# Mutational analysis of a minibinder against a DUF1249 protein

The target is a DUF1249 domain-containing protein from a Gammaproteobacteria bacterium.

Target sequence: MQSNYQFKLLNFNHLMQLYETNYCMIIRLLREKSMNKKPTSIKFSNHTLHYEPVSESKYTSIFKLYYKYWNDSSCNGEYHIKPHLIFTLYKDAKILDVQSLSQHQKFEDSINNKIKINLSIFKWLKSIISKPYIFQ

Starting 86-residue binder: GDDDDDDFFDVDDYLEDDDDDIEEFEEVSKKHSSSFSIKGLESAKEYFKDQIKYLKENGGDEELISIYENPLEFLEQLLKEMKKFQ

Predicted starting complex, target first:
Amino acid sequence: MQSNYQFKLLNFNHLMQLYETNYCMIIRLLREKSMNKKPTSIKFSNHTLHYEPVSESKYTSIFKLYYKYWNDSSCNGEYHIKPHLIFTLYKDAKILDVQSLSQHQKFEDSINNKIKINLSIFKWLKSIISKPYIFQ
Amino acid sequence: GDDDDDDFFDVDDYLEDDDDDIEEFEEVSKKHSSSFSIKGLESAKEYFKDQIKYLKENGGDEELISIYENPLEFLEQLLKEMKKFQ
Repeated sequence: MQSNYQFKLLNFNHLMQLYETNYCMIIRLLREKSMNKKPTSIKFSNHTLHYEPVSESKYTSIFKLYYKYWNDSSCNGEYHIKPHLIFTLYKDAKILDVQSLSQHQKFEDSINNKIKINLSIFKWLKSIISKPYIFQ
Repeated sequence: GDDDDDDFFDVDDYLEDDDDDIEEFEEVSKKHSSSFSIKGLESAKEYFKDQIKYLKENGGDEELISIYENPLEFLEQLLKEMKKFQ
């Protein structure tokens, strides 16, 4: 009983800290004013990151963040987008959560799985904000 | 092999299991104590419930409904856990 409670407390604390850290990084990336509820391109030297708002309210901002790749090997030639994620920013709590839109993602409400995906987002955002960019 | 080149970033690479990444974050997190707003999350929860109800009653797109349903399901669990640790 005690050890299970302590294990849940540690994992919960990790998740909340990830949420808060990812919130800070997304605010740095988008510079608040870019969240004017309009699609925005963030241009890096070799590629472009796309910000696509989905829903905005007093309490939340829901959006997608992704790259587009042109797939020449397709006989149609089409853009491939990646990653397939939805971000939920909670304005008052100052946390950012993320979920996968992959159709193979069946399971997902465990704290451990949330830690894994949000840790992956931490690494990704850290890599993004370390590079120079401009808004288009 | 020709899968090339400009693979600047693949989130799937970051989603692979790696215990070293957790240790890196734990070192960063030890430098901060966090405080978060349950009230703000409760308000977001009620907003999601209202949006789901509105969309279902007005023939809303199922994909858009899921954008609110998925975070609502986890947010309810999260709030339950947060209240236990206060």

The site spans target helices and strands. The binder's early helices lie near target K82 and L119–W124, while helices 4 and 5 cover target I62 and Y90 and reach F12. All structures and binding effects here are a prediction model's estimates, not measurements. Each mutant is built on the baseline, the best design so far, and mutations always refer to the binder.

(1) The Y14T/D17P mutant, modelled with the target, seemingly binds no differently. In helix 2, Y14 packs on target S120 and K123 and makes backbone hydrogen bonds to them; threonine keeps only the K123 packing. Loop residue P17 gains contact with target L119, perhaps offsetting the loss. The baseline stays.

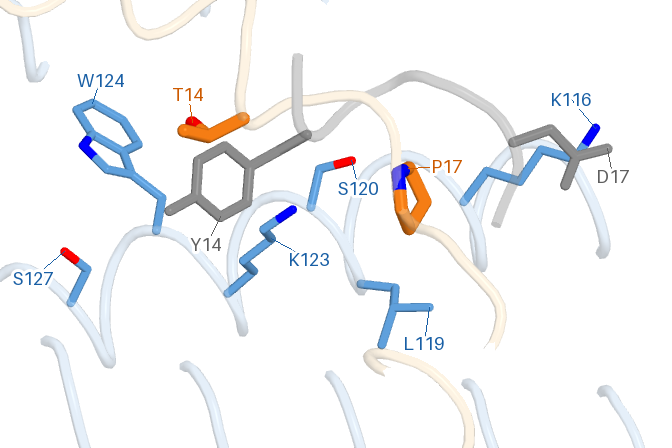
Y14T/D17P near target L119, S120 and K123, with old side chains gray, new ones orange and target residues blue. Dashes in these pictures mark polar contacts in a single prediction; the description keeps to bonds found in a majority of the models.

(2) Once A44G/F74L is introduced, predicted binding becomes far weaker, and the pair is dropped. Originally, A44 in helix 4 packs on target Y90, and F74 in helix 5 on target L15 and K114. Both mutations remove nonpolar surface, and glycine can destabilize helices, but the mutant cannot be placed reliably enough to establish a cause.

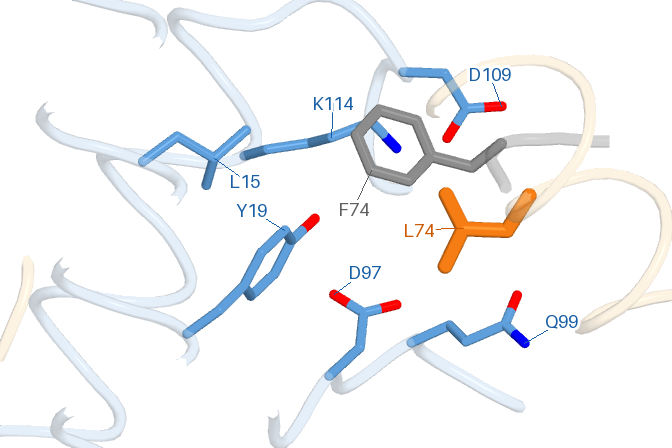
F74L with target L15, Y19 and K114.

(3) Next to the baseline, F36Y/M82I is predicted to bind better. Loop residue 36 shifts from target F12 and M16 to M16 and E20, a mixed surface that plausibly suits a ring with a polar tip. I82 in helix 5 keeps methionine's contact with target F12. Neither mutation is isolated, and both enter the baseline.

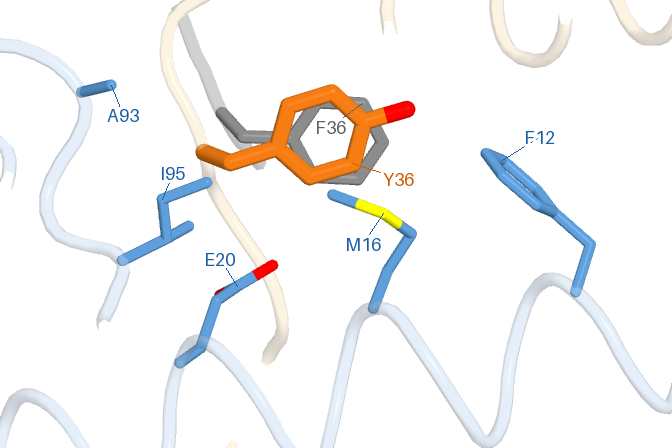
F36Y with target F12, M16 and E20.

(4) The modelled E24Q/L75Q complex appears weaker and is set aside. Neutralizing E24 in helix 3 removes its salt bridge to target K126 and its packing on F122. Q75 in helix 5 still packs on target Y90 and adds a hydrogen bond, which may not repay the cost of taking an amide out of water.

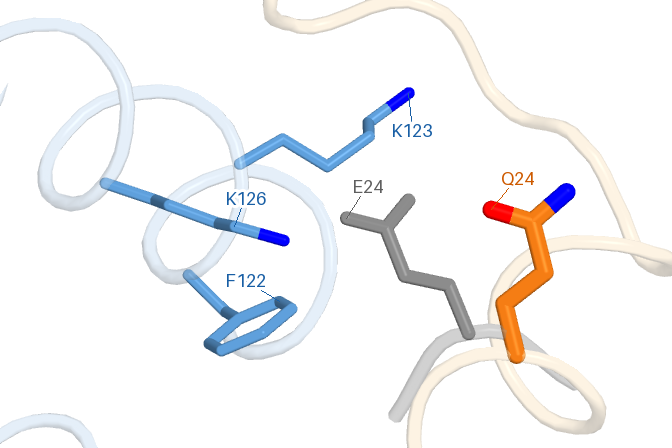
E24Q with target F122, K123 and K126.

(5) With I67M/E73I, both in helix 5, expected affinity falls. M67 retains isoleucine's contact with target V54 and also reaches I86, while position 73 has no persistent partner before or after. These contacts do not explain the decline, and the baseline stands.

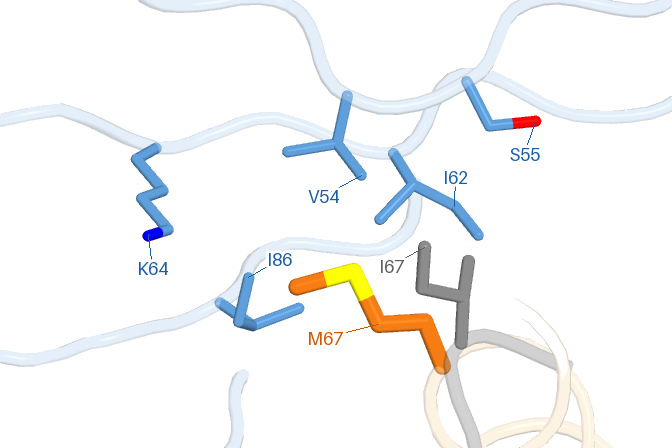
I67M with target V54, I62 and I86.

(6) Relative to the baseline, D5F/E16N is predicted to bind equally well. In helix 1, F5 packs on target N46 and H47 where aspartate had no stable contact, but binder F9 leaves H47. Loop residue 16 gives up a marginal contact with target S120. Neither mutation is kept.

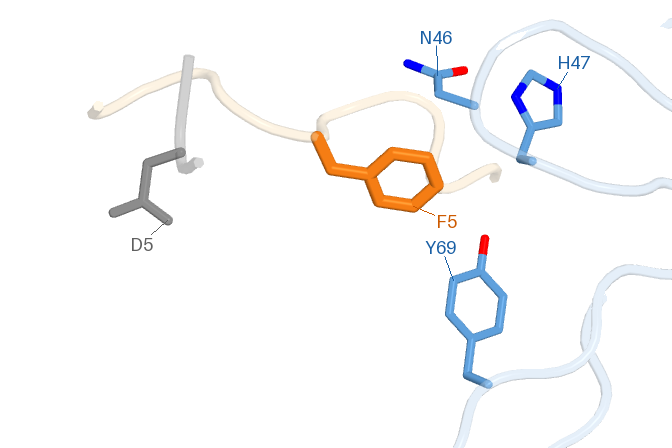
D5F with target N46, H47 and Y69, the old binder overlaid on the new pose.

(7) The D2L/D4E mutant appears no different in modelled affinity and is not adopted. Neither helix 1 position holds the target before or after mutation, which probably explains the indifference to these side chains.

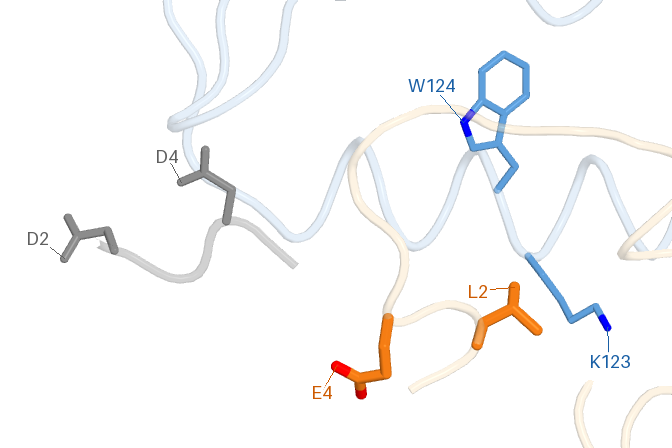
D2L/D4E with target K123 and W124, the old binder overlaid on the new pose.

(8) Introducing F8I/L15Y leaves predicted binding neither tighter nor weaker. I8 in helix 1 preserves packing on target Y69 and adds K82. In helix 2, L15 contacts target P83 and S120, whereas tyrosine only grazes Q103 and Q105. Binder F9 takes over the vacated partners, possibly compensating. The baseline is unchanged.

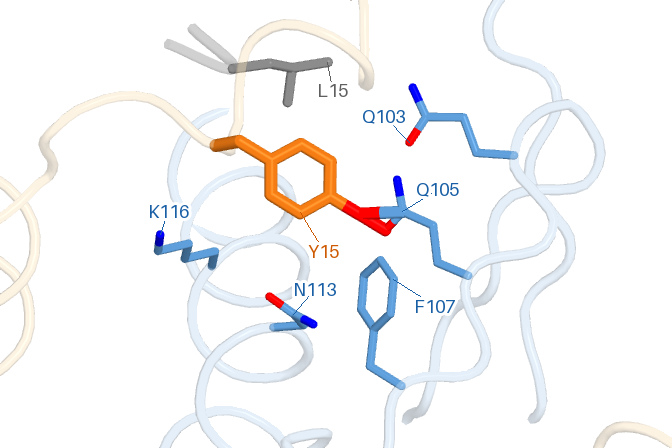
L15Y with target Q103 and Q105, the old binder overlaid on the new pose.

(9) D17N/L75A matches the baseline in computed binding and is not retained. Residue 17 trades its salt bridge to target K116 for hydrogen bonds to the K116 backbone, S120 and K123, plus packing on L119. The small A75 nearly loses target Y90, but binder L41 picks it up. The pose also shifts, complicating attribution.

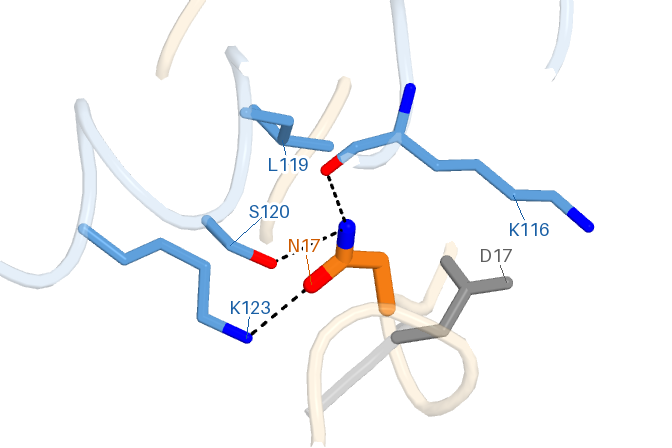
D17N with target K116, L119, S120 and K123, the old binder overlaid on the new pose.

(10) Modelled with the target, L15D/E26L seems to bind about as well, so the baseline remains. D15 loses leucine's contacts with target P83 and S120, suggesting that they are dispensable. In helix 3, L26 packs on target H14 as glutamate does.

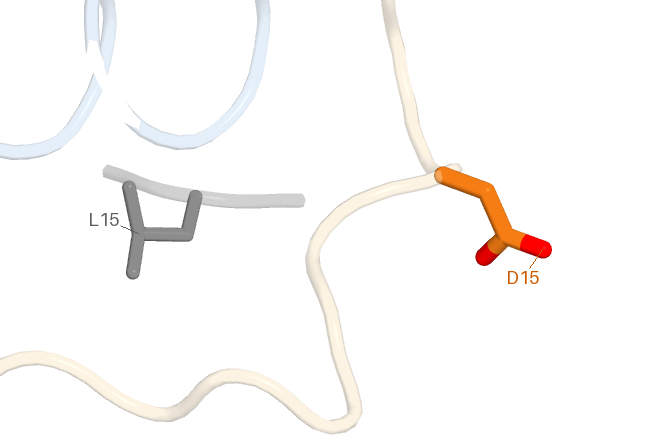
L15D, with the old binder overlaid on the new pose and no target residue near enough to draw.

(11) Once Y47K/F74Y is introduced, the binder is predicted to weaken, and both mutations are discarded. In helix 4, the flexible K47 keeps target Y59 but loses the ring's contact with S57. In this baseline, F74 packs on target Y19, Y90, I95, D97 and F107; tyrosine hydrogen-bonds to Y19 and packs only there and on K114. Either loss could matter.

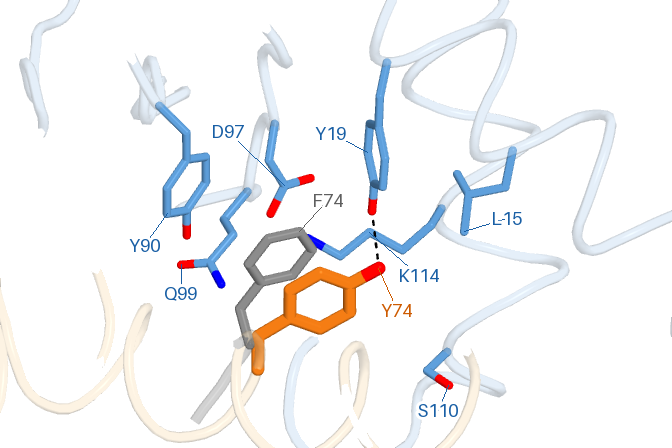
F74Y with target Y19, Y90, D97 and K114.

(12) Next to the baseline, D10I/F74Y has similar predicted affinity and is not carried forward. Loop residue 10 loses its salt bridge to target K82. Y74 again hydrogen-bonds to target Y19 and leaves Y90 and I95, though it keeps F107. This points toward Y47K as the liability in mutant 11, but the differing partner mutations leave doubt.

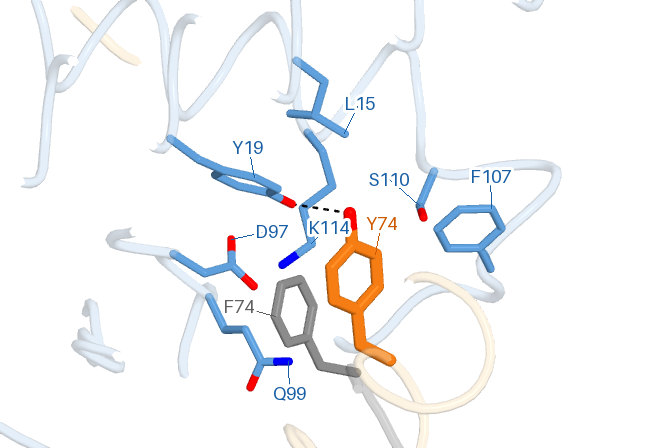
F74Y with target Y19, F107 and K114.

(13) The S29Q/Y36F mutant is seemingly a weaker binder in the model and is rejected. In helix 3, Q29 replaces a glancing contact with target Q17 by a hydrogen bond to T21. F36 keeps target M16 but loses E20, while binder F74 leaves Y90 and I95. A preference for tyrosine at 36 fits mutant 3, although S29Q may contribute.

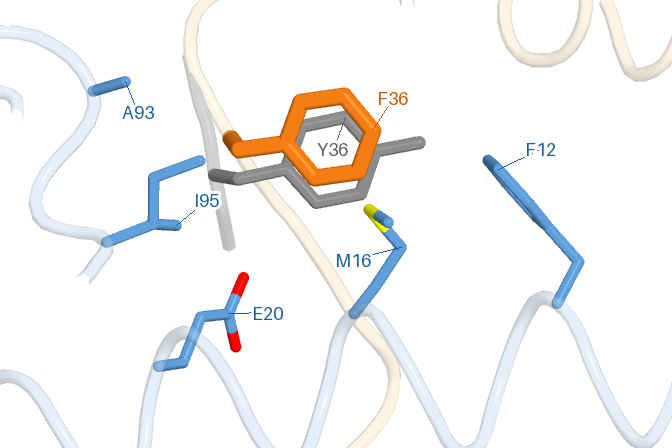
Y36F with target F12, M16 and E20.

(14) With F9A/E16L, expected binding is essentially unchanged, as is the baseline. Loop residue F9 packs on target H47 and Y67 and makes a backbone hydrogen bond to Y69; alanine merely brushes Y69. L16 finds no lasting partner. F9 changes partners often between mutants, so it is probably not an anchor.

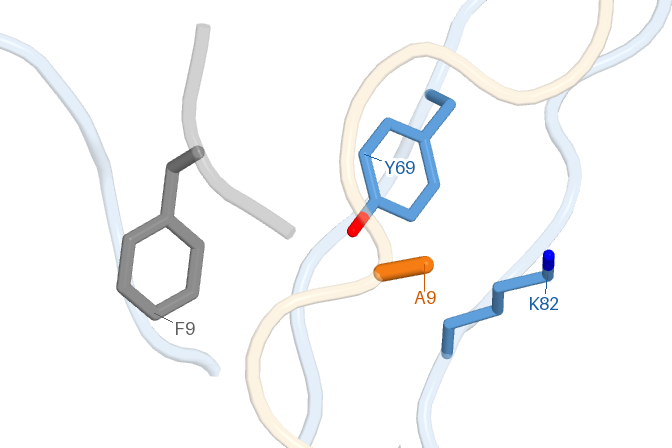
F9A with target Y69 and K82, the old binder overlaid on the new pose.

(15) Compared with the baseline, D5F/P71E is predicted to bind better. F5 gains packing on target H47. In helix 5, P71 only skims target I62, T88 and Y90, whereas glutamate packs on T88 and D97 and hydrogen-bonds to Y90, despite sharing the charge of D97. Removing proline may also steady the helix. The neutral result for D5F in mutant 6 suggests, without proving, that P71E matters more. Both enter the baseline.

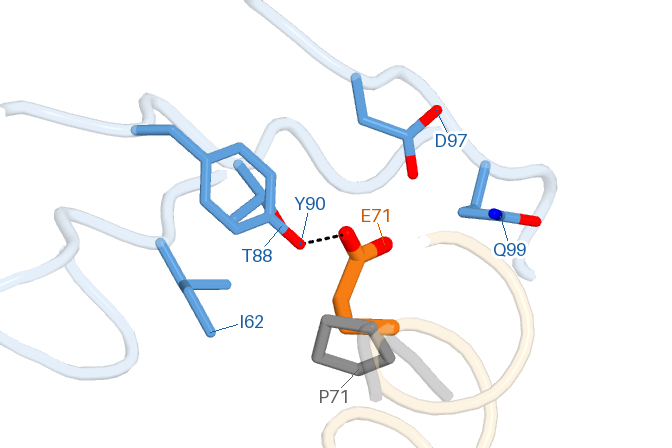
P71E with target T88, Y90 and D97.

(16) The modelled Y36W/L75Q complex appears weaker and is not kept. Y36 packs on target M16 and E20, with a backbone hydrogen bond to E20; tryptophan, perhaps too bulky, loses these and only grazes A93. Q75 leaves target Y90 to hydrogen-bond with Y19 and D97. As in mutant 4, new polar contacts there accompany a decline.

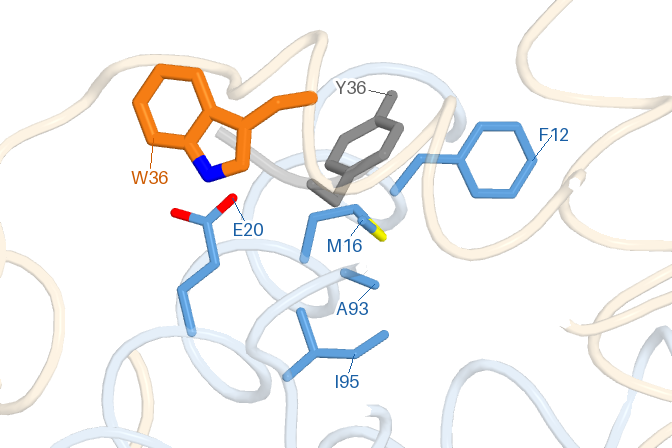
Y36W with target M16, E20 and A93.

(17) After D7E/Y14I, predicted binding is neither tighter nor weaker, and the baseline holds. Position 7 in helix 1 stays free of the target. I14 exchanges a backbone hydrogen bond to target S120 for packing on K116, I117 and S120, apparently an even trade.

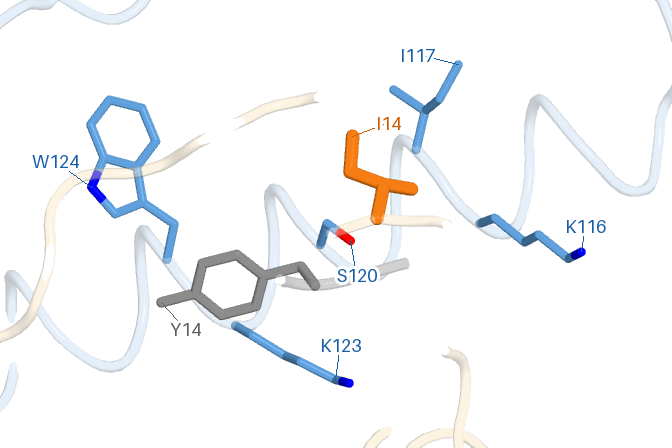
Y14I with target K116, I117 and S120.

(18) Y14W/D18M equals the baseline in computed affinity and is not adopted. W14 packs on target S120 and W124 in place of the backbone hydrogen bond, and loop residue M18 firms up a faint contact with target K116. Lost contacts from binder F8, F9 and D10 may cancel these gains.

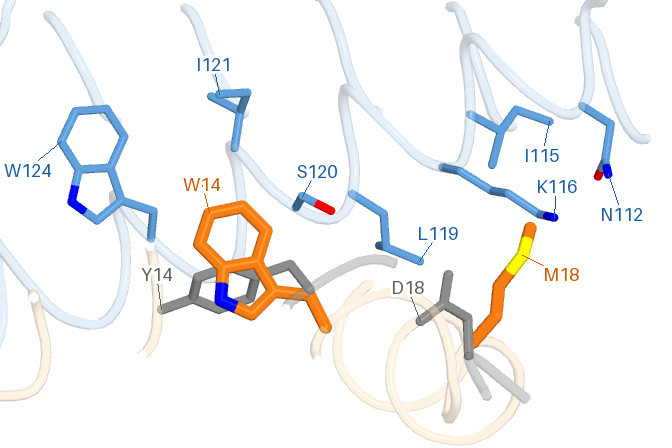
Y14W/D18M with target K116, S120 and W124.

(19) The E24N/F85M mutant seemingly binds no differently in the model and is not retained. N24 loses the salt bridge to target K126, which makes L75Q the likelier liability in mutant 4. In helix 5, M85 gives up target Y5 and K8 but keeps L9 and F12, where a nonpolar chain may suffice.

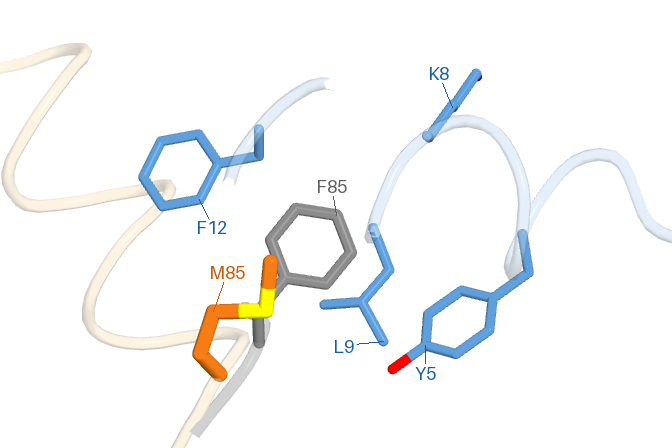
F85M with target Y5, K8, L9 and F12.

The best design is mutant 15, which carries D5F/F36Y/P71E/M82I. Its interface is modelled with confidence, and it is predicted to bind far better than the starting design.

Final sequence: GDDDFDDFFDVDDYLEDDDDDIEEFEEVSKKHSSSYSIKGLESAKEYFKDQIKYLKENGGDEELISIYENELEFLEQLLKEIKKFQ

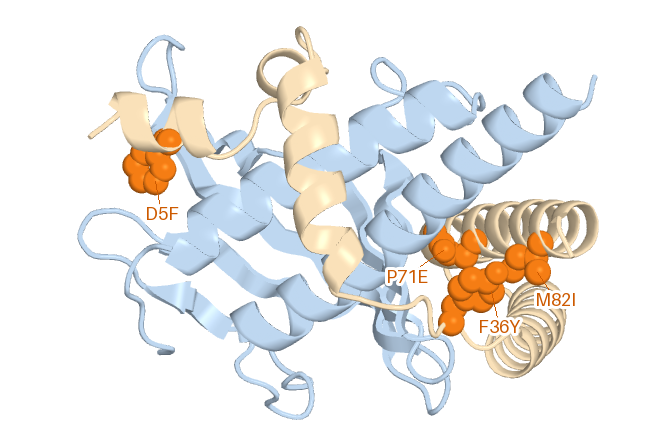
The final complex, with the target pale blue, the binder pale orange and mutated side chains as orange spheres.

The predictions favor a binder that covers the target's strand face around I62, Y90 and I95 with nonpolar side chains, here L41, A44, F48, I67, Y68, F74 and L75. Alongside these, they favor binder E71 reaching target Y90 and an aromatic residue at 47 against target S57 and Y59. On the target's helices, binder Y36 suits M16 and E20, binder F25 spans L18 and L119, and nonpolar residues at 78, 82 and 85 cover F12. Several of these positions are never varied, and the rest change only in pairs, so individual assignments remain inferences.

The predictions disfavor shrinking binder positions 44 and 74 together and, more tentatively, glutamine at 75, lysine at 47, phenylalanine or tryptophan at 36, and the I67M/E73I pair. The tested positions from 2 to 18 tolerate varied side chains, and the salt bridges to target K82, K116 and K126 each appear dispensable. Added contacts alone do not reliably improve predicted binding.